# A nanobody against a bacterial VapC toxin, swap by swap

The target is a type II toxin-antitoxin system VapC family toxin from bacteria, possibly one domain of it.

Target sequence: MIGLDTNVLVRYLVQDDPKQSQLASQLMSGFTSADPGYLSLIVLVETIWVLRRSYKLDPRDISRAILKLSSAEEILVESPEMVRRAARESAGGADFADALIVLSGRDSGCEYTATFDQRAAELDGMELLR

Starting nanobody, with residues numbered sequentially along the chain: QVQLVESGGALVQPGGSLRLSCAASGFTLSDYNMRWYRQAPGKEREWVAGMTGIVLYLSYEDSVKGRFTISRDDARNTVYLQMNSLKPEDTAVYYCNVGNSEQYWGQGTQVTVSS

Predicted starting complex, target first:
Amino acid sequence: MIGLDTNVLVRYLVQDDPKQSQLASQLMSGFTSADPGYLSLIVLVETIWVLRRSYKLDPRDISRAILKLSSAEEILVESPEMVRRAARESAGGADFADALIVLSGRDSGCEYTATFDQRAAELDGMELLR
Amino acid sequence: QVQLVESGGALVQPGGSLRLSCAASGFTLSDYNMRWYRQAPGKEREWVAGMTGIVLYLSYEDSVKGRFTISRDDARNTVYLQMNSLKPEDTAVYYCNVGNSEQYWGQGTQVTVSS
Repeated sequence: MIGLDTNVLVRYLVQDDPKQSQLASQLMSGFTSADPGYLSLIVLVETIWVLRRSYKLDPRDISRAILKLSSAEEILVESPEMVRRAARESAGGADFADALIVLSGRDSGCEYTATFDQRAAELDGMELLR
Repeated sequence: QVQLVESGGALVQPGGSLRLSCAASGFTLSDYNMRWYRQAPGKEREWVAGMTGIVLYLSYEDSVKGRFTISRDDARNTVYLQMNSLKPEDTAVYYCNVGNSEQYWGQGTQVTVSS
């Protein structure tokens, strides 16, 4: 089983470097359900940030892509239920990383997650610190 | 069994507009990278525009940026190239290309921009 770093996943998804994107696509085509590629939470969060900030992609399209990747038989994602929940929250307008932060904190027994971000505080489980 | 059919090529005056279509059969476009290429007489085939399947990242060759728009209709399993402000330099056969690892080509549609 081979893990995917952020830059490999980004080259695969956006195909913006002829050499590296071809290499990434060749690697991805070799994965099967018996021998999948692996995506960690850290890689997913970083990938989403890069797609939003560097590539200016629509958050709804990014959320759909994450759901598609997490459902592929040839791809194993870390904490797949948490990832899918966070992607659904993000499709509804929430930030994906914020949704993961809340869900991860809840899974560890946090009463809530404190934040200075008013937009993040709209998530159930985040509280604005004043 | 994969088949791509381009249509919409025509003769048009400079400054005019055309919309090219590439209808796919034998597979579903939504997961695949899609590209438009063009080939002018006596020249090499050149990339014009691209759309990635999973994240829908759009890219354009510099000379067509702001004039051409690539788009996709999943219900019709068809990809489009909207070409505005056409110039004589845009005269070419336009080809649709689809694929990730393995690539498929259409037969092309002729666009001619002339007075």

Everything here is computed, not measured: the structures are models, and each reported effect rests on how a structure prediction model rates the interface.

## Thr52Ala with Ile54Leu

We begin with two swaps made together in the binder's CDR2 loop, Thr52Ala and Ile54Leu. Taken as a pair, they are predicted to favor binding, so this design becomes the incumbent. In the start, Thr52 hydrogen-bonds to the backbone of the target's Leu13 and also touches Leu13, Val14 and Gln15. Ala52 gives up that bond and keeps only Val14 and Gln15. Ile54 rests against Tyr12, Leu13 and Ala65, while Leu54 holds on to Leu13 alone. The gains are in the neighbors: the binder's Asn33 now meets Gln15, Trp47 meets Pro18, and Val55 adds Val14. Perhaps the smaller Ala52 lets the loop settle closer, but the two swaps are never separated, so neither gets the credit.

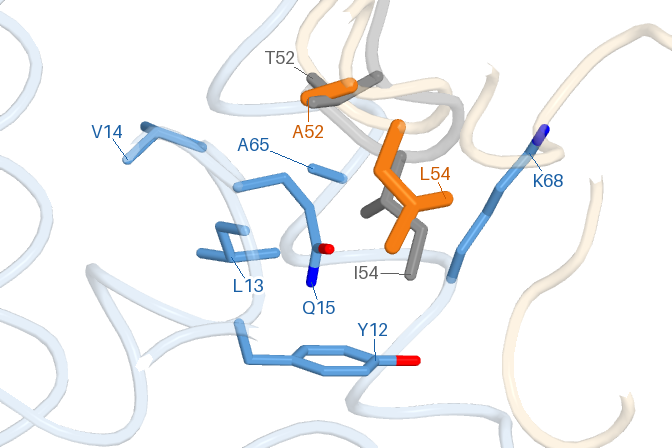
Close-up of Thr52Ala and Ile54Leu, with old side chains in gray, new ones in orange and the target's Tyr12, Leu13, Val14, Gln15, Ala65 and Lys68 in blue. These views use one predicted model apiece and draw its polar contacts as dashes; only those that persist from model to model count as bonds in the text.

## Gly53Arg

Next comes Gly53Arg, in the same CDR2 loop. If the binder is edited by Gly53Arg, it is predicted to bind the target far less strongly, and the incumbent stays. Gly53 has no side chain to offer and makes no steady contact with the target. Arg53 is long and positively charged, and the model can't settle on a place for it. The target's Lys68 lies in this neighborhood and is positive too, so like charges repelling each other may be part of the trouble.

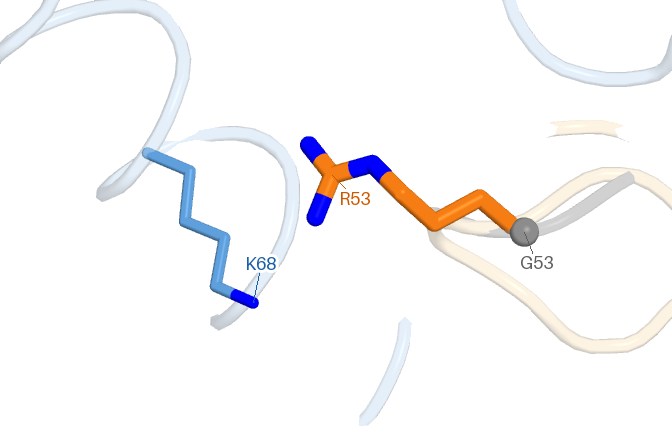
Close-up of Gly53Arg, with the variant laid onto the earlier design's pose and the target's Lys68 drawn.

## Ser59Thr

Now Ser59Thr, toward the far end of CDR2. Under Ser59Thr, the predicted affinity of this binder hardly moves, so the incumbent stays. Ser59 sits against the target's Asp16, and Thr59 makes only glancing contact there. Elsewhere, the binder's Arg35 loses a hydrogen bond to Gln15, and Trp47 loses its touch on Pro18. On contacts alone we might expect a penalty. None is predicted, and the contacts don't tell us why.

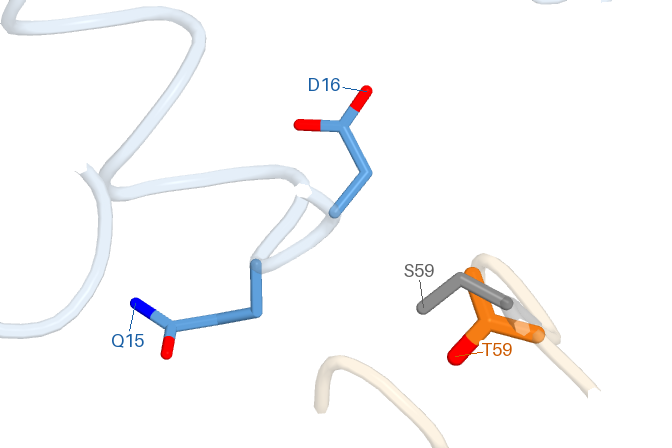
Close-up of Ser59Thr, with the target's Gln15 and Asp16 drawn.

## Val55Thr

We stay in CDR2 for Val55Thr. It is the Val55Thr variant whose binding we assess here, and that binding is predicted to be stronger than the incumbent's, so this design takes over. Val55 packs against the target's Leu13, Val14 and Leu57. Thr55 keeps Leu13 and Leu57, lets go of Val14, and gains a side-chain hydrogen bond to the backbone of Leu13. Leu54 next door also picks up Lys68. Thr is about the size of Val but carries a hydroxyl, so the likely reading is that it adds a polar bond without giving up much of the greasy contact.

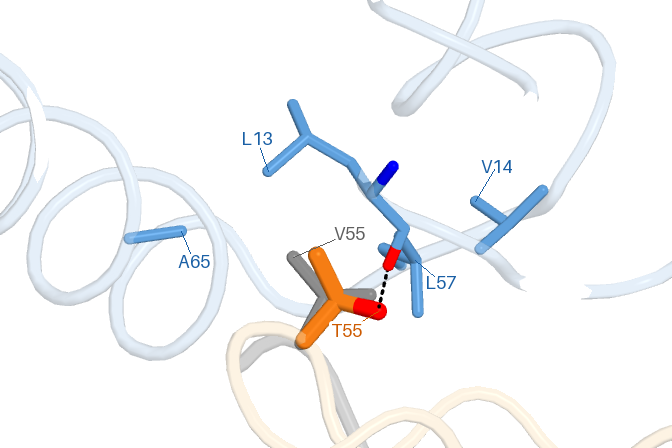
Close-up of Val55Thr, with the target's Leu13, Val14, Leu57 and Ala65 drawn.

## Gln103Asn

Over to CDR3, for Gln103Asn. The Gln103Asn variant of the binder is predicted to keep its affinity, about level with the incumbent, which stays. Gln103 only grazes the target's Gln22, and the shorter Asn103 has no steady contact at all. Around it, contacts trade places: the backbone of Asn100 gains a hydrogen bond to Ser25 and Glu102 reaches Gln22, while Ser101 lets go of Ser29. A side chain that does so little probably has little to lose.

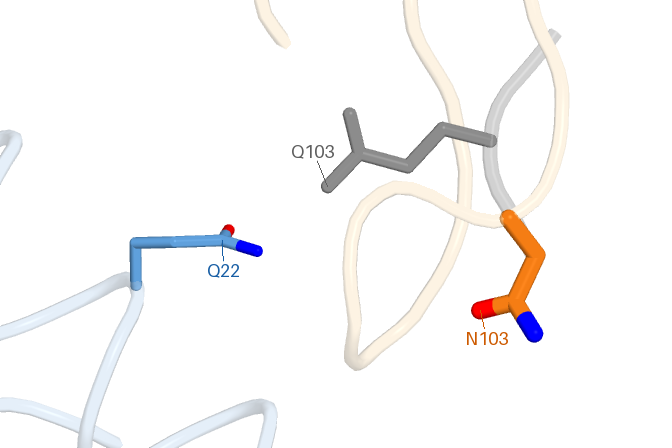
Close-up of Gln103Asn, with the target's Gln22 drawn.

## Thr55Val with Glu102Gly

Here two swaps arrive together: Thr55Val in CDR2 and Glu102Gly in CDR3. The double variant probably binds less strongly, by the model's prediction, and the incumbent stays. Val55 still packs against Leu13 and Leu57 but can't make Thr55's hydrogen bond to the backbone of Leu13. Position 102 has no steady contact before or after. In CDR3, Asn100's backbone gains a bond to Ser25 and Ser101 loses Ser29. Thr55Val simply reverses a swap that, alone, was predicted to help, so the missing bond is a fair suspect. What Glu102Gly adds or subtracts remains unknown.

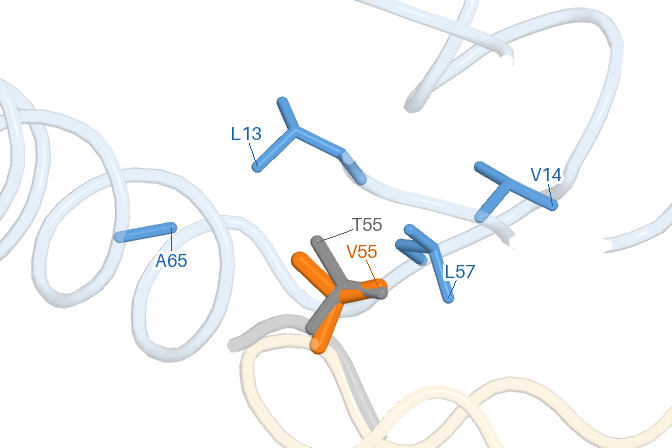
Close-up of Thr55Val, with the target's Leu13, Val14, Leu57 and Ala65 drawn.

## Tyr57Lys

Tyr57Lys, again in CDR2. Taken on its own, Tyr57Lys is predicted to disfavor binding, and by a large margin, so the incumbent stays. Tyr57 lies across the target's Val14, Asp16, Tyr55 and Leu57. Lys57 still touches Val14, Tyr55 and Leu57 but loses Asp16, even though their charges are opposite. The contact list shrinks only a little, so what probably matters is the kind of contact: a flexible charged chain replaces a broad aromatic ring on a largely greasy patch.

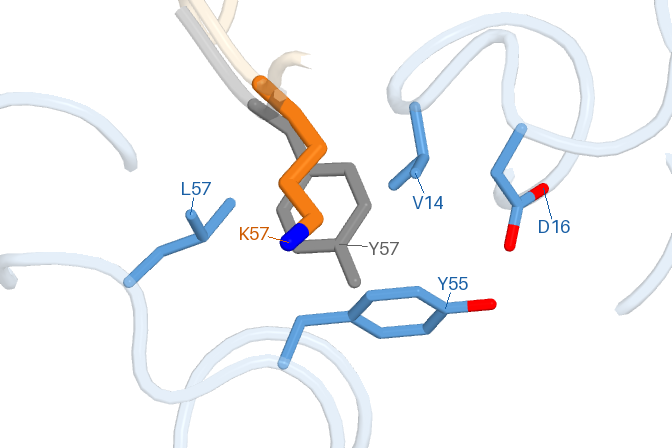
Close-up of Tyr57Lys, with the target's Val14, Asp16, Tyr55 and Leu57 drawn.

## Thr55Ala

Back to position 55 with Thr55Ala. If the binder is edited by Thr55Ala, it is predicted to bind the target far less strongly, and the incumbent stays. Thr55 offers both a hydrogen bond to the backbone of Leu13 and packing on Leu13 and Leu57. Ala55 can't make that bond and has less surface to pack with, and the model no longer places it with confidence. Losing both at once is the plausible reason.

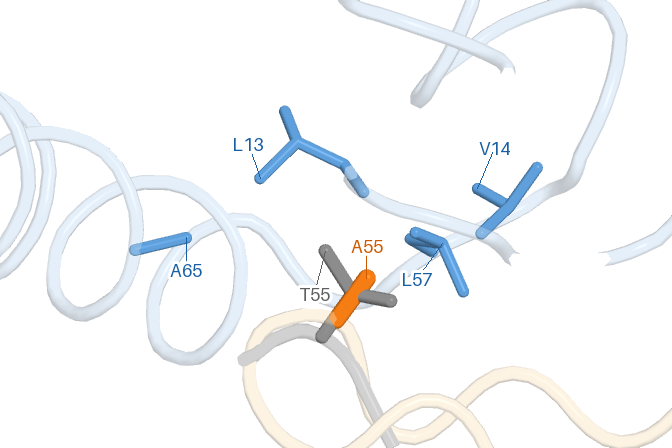
Close-up of Thr55Ala, with the target's Leu13, Val14, Leu57 and Ala65 drawn.

## Asn33Leu with Thr55Phe

Another pair: Asn33Leu in CDR1 and Thr55Phe in CDR2. Under these two swaps, the predicted affinity of this binder drops sharply, and the incumbent stays. Asn33 had been resting on the target's Gln15, and Thr55 had been bonding and packing at Leu13 and packing on Leu57. The model is unsure where either replacement goes. Phe55 is much bulkier than Thr and has no hydroxyl, while Leu33 trades a polar side chain for a greasy one. Either could do the damage, and this design can't say which.

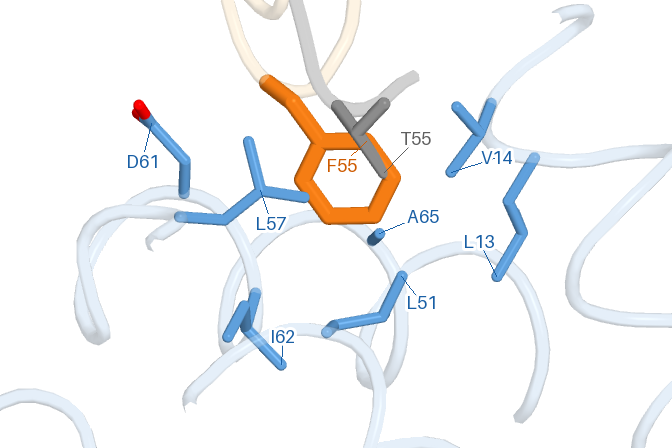
Close-up of Thr55Phe, with the target's Leu13, Val14, Leu51, Leu57, Asp61, Ile62 and Ala65 drawn.

## Ala52Val

Ala52Val returns us to a position already changed once. It is the Ala52Val variant whose binding we assess now, and that binding is predicted to be weaker than the incumbent's, which stays. Val52 keeps Ala52's contacts with Val14 and Gln15 and even adds Leu13. But contacts disappear around it: Asp31 no longer packs on Lys68, nor Trp47 on Pro18, nor Tyr57 on Asp16. The extra bulk may be nudging those neighbors out of place.

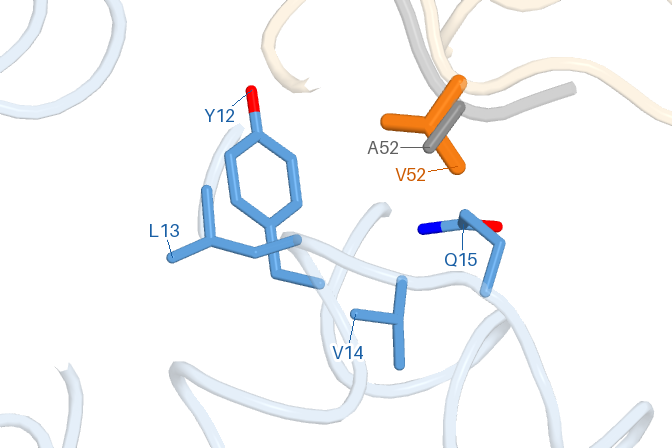
Close-up of Ala52Val, with the target's Tyr12, Leu13, Val14 and Gln15 drawn.

## Gly53Glu

Position 53 again, this time Gly53Glu. The Gly53Glu variant of the binder is predicted to gain affinity, and it becomes the incumbent. Where Gly53 had no steady contact, Glu53 forms a salt bridge with the target's Lys68. It isn't all gain: Asp31 in CDR1 gives up its own salt bridge and packing with Lys68, and Ser101 loses Ser29. Set this beside Gly53Arg, and charge looks like the likely divider, with a negative side chain suiting Lys68 and a positive one not.

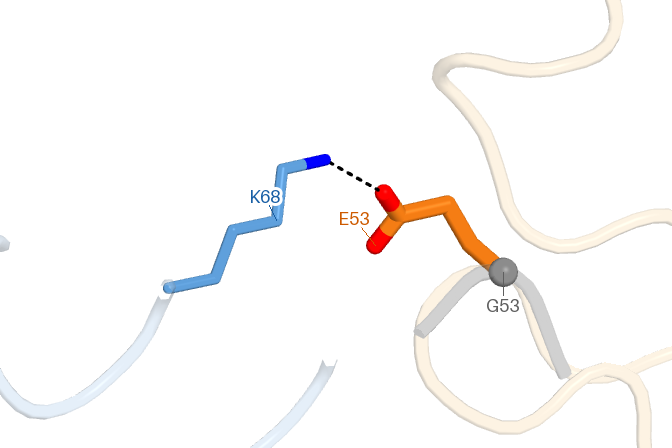
Close-up of Gly53Glu, with the target's Lys68 drawn.

## Tyr57Asp

Tyr57Asp puts a negative charge where we earlier tried a positive one. The Tyr57Asp variant probably binds much less strongly, according to the prediction, and the incumbent stays. Tyr57 packs on Val14, Tyr55 and Leu57, and the model finds no reliable position for Asp57. Lys and Asp carry opposite charges, yet both are predicted to cost a lot. What they share is the loss of the aromatic ring, and that is the simplest inference.

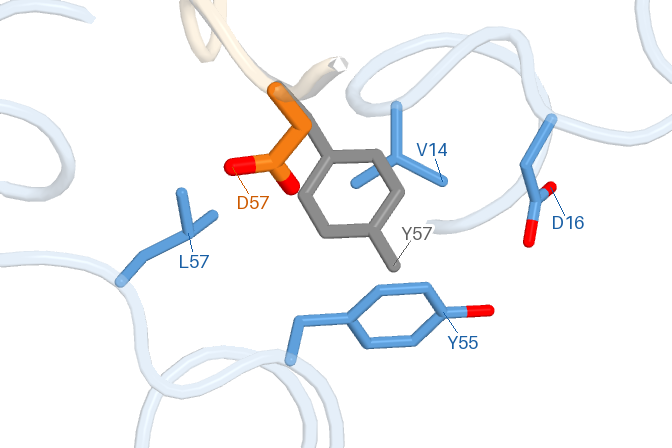
Close-up of Tyr57Asp, with the variant laid onto the earlier design's pose and the target's Val14, Asp16, Tyr55 and Leu57 drawn.

## Leu54Trp

Leu54Trp places a large aromatic in the middle of CDR2. Taken on its own, Leu54Trp is predicted to disfavor binding strongly, so the incumbent stays. Yet look at the contacts. Leu54 touches Tyr12, Leu13 and Lys68. Trp54 touches all three, adds Ala65 and Leu69, and hydrogen-bonds to Tyr12. More contacts, much weaker predicted binding: the list doesn't explain it. Trp's size may strain the fit, but that is a guess.

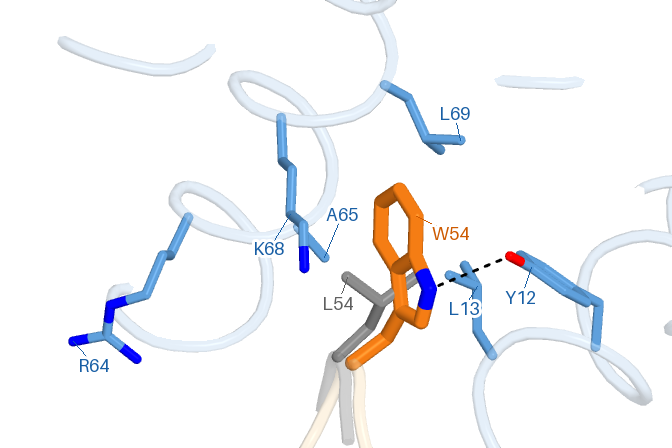
Close-up of Leu54Trp, with the target's Tyr12, Leu13, Arg64, Ala65, Lys68 and Leu69 drawn.

## Asn33Ser

In CDR1, Asn33Ser. If the binder is edited by Asn33Ser, it is predicted to bind the target far less strongly, and the incumbent stays. Both Asn33 and Ser33 pack on Gln15, so the contacts offer no explanation. Ser is smaller and lacks Asn's amide, which may matter in ways the list doesn't show.

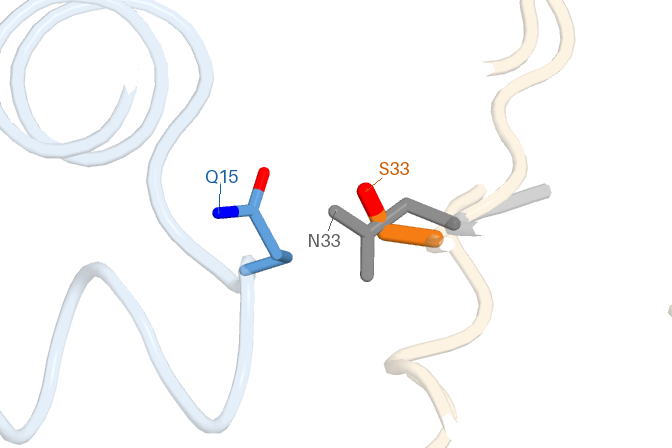
Close-up of Asn33Ser, with the target's Gln15 drawn.

## Ala52Asn

And Ala52Asn, in CDR2. Under Ala52Asn, the predicted affinity of this binder falls a long way, and the incumbent stays. Asn52 gains a hydrogen bond to the backbone of Tyr12 and a contact with Leu13, but gives up Val14 and Gln15. Nearby, Trp47 reaches Asp16, Glu53 bonds to Tyr12, and Leu54 touches Ala65. New bonds don't rescue the prediction. As with Val52, a larger side chain replaces a small one, and here it is polar as well.

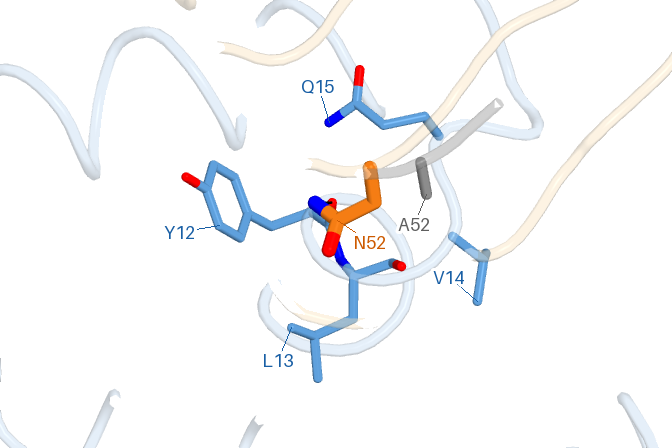
Close-up of Ala52Asn, with the target's Tyr12, Leu13, Val14 and Gln15 drawn.

## Where the design ends up

The overall best is the Gly53Glu design, which also carries Thr52Ala, Ile54Leu and Val55Thr. Its binding is predicted to be far stronger than the start's.

Final nanobody: QVQLVESGGALVQPGGSLRLSCAASGFTLSDYNMRWYRQAPGKEREWVAGMAELTLYLSYEDSVKGRFTISRDDARNTVYLQMNSLKPEDTAVYYCNVGNSEQYWGQGTQVTVSS

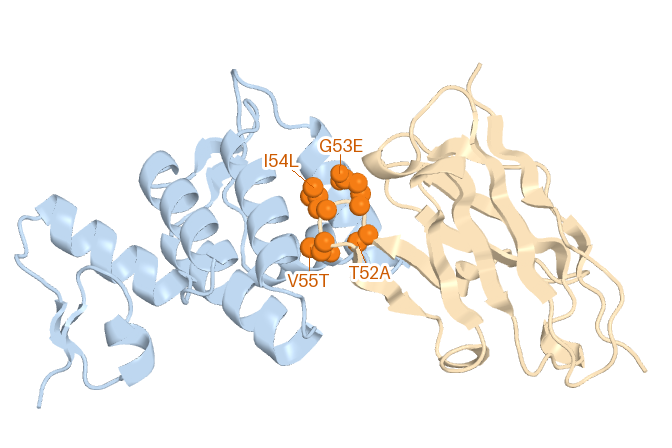
The whole final complex, with the target in pale blue, the binder in pale orange and the side chains that differ from the start as orange spheres.

## What this target wants from a binder

The predictions favor a CDR2-centered interface, set against the target's stretch from Tyr12 to Pro18, with Tyr55, Leu57 and Lys68 close by.

Position 57 wants an aromatic: Tyr covers Val14, Tyr55 and Leu57, and neither charged replacement is predicted to hold up. Position 55 wants a side chain of Thr's size that can both bond to Leu13's backbone and pack. Val is predicted to be weaker and Ala much weaker, though Val's return came with a second swap; Phe's poor showing is also shared with another change.

Position 53 favors a negative charge facing Lys68, and a positive one is best avoided. Position 52 favors small Ala over Val or Asn, although its original gain over Thr came paired with Ile54Leu. At position 54, Leu serves and Trp is predicted to hurt. At position 33, keep Asn: Ser is predicted to cost a lot, for reasons the contacts don't reveal. Positions 59 and 103 tolerate the one conservative swap tried at each.

The broader lesson is to avoid counting contacts as if they were affinity. Trp54 and Asn52 both gain hydrogen bonds, and both are predicted to bind far worse.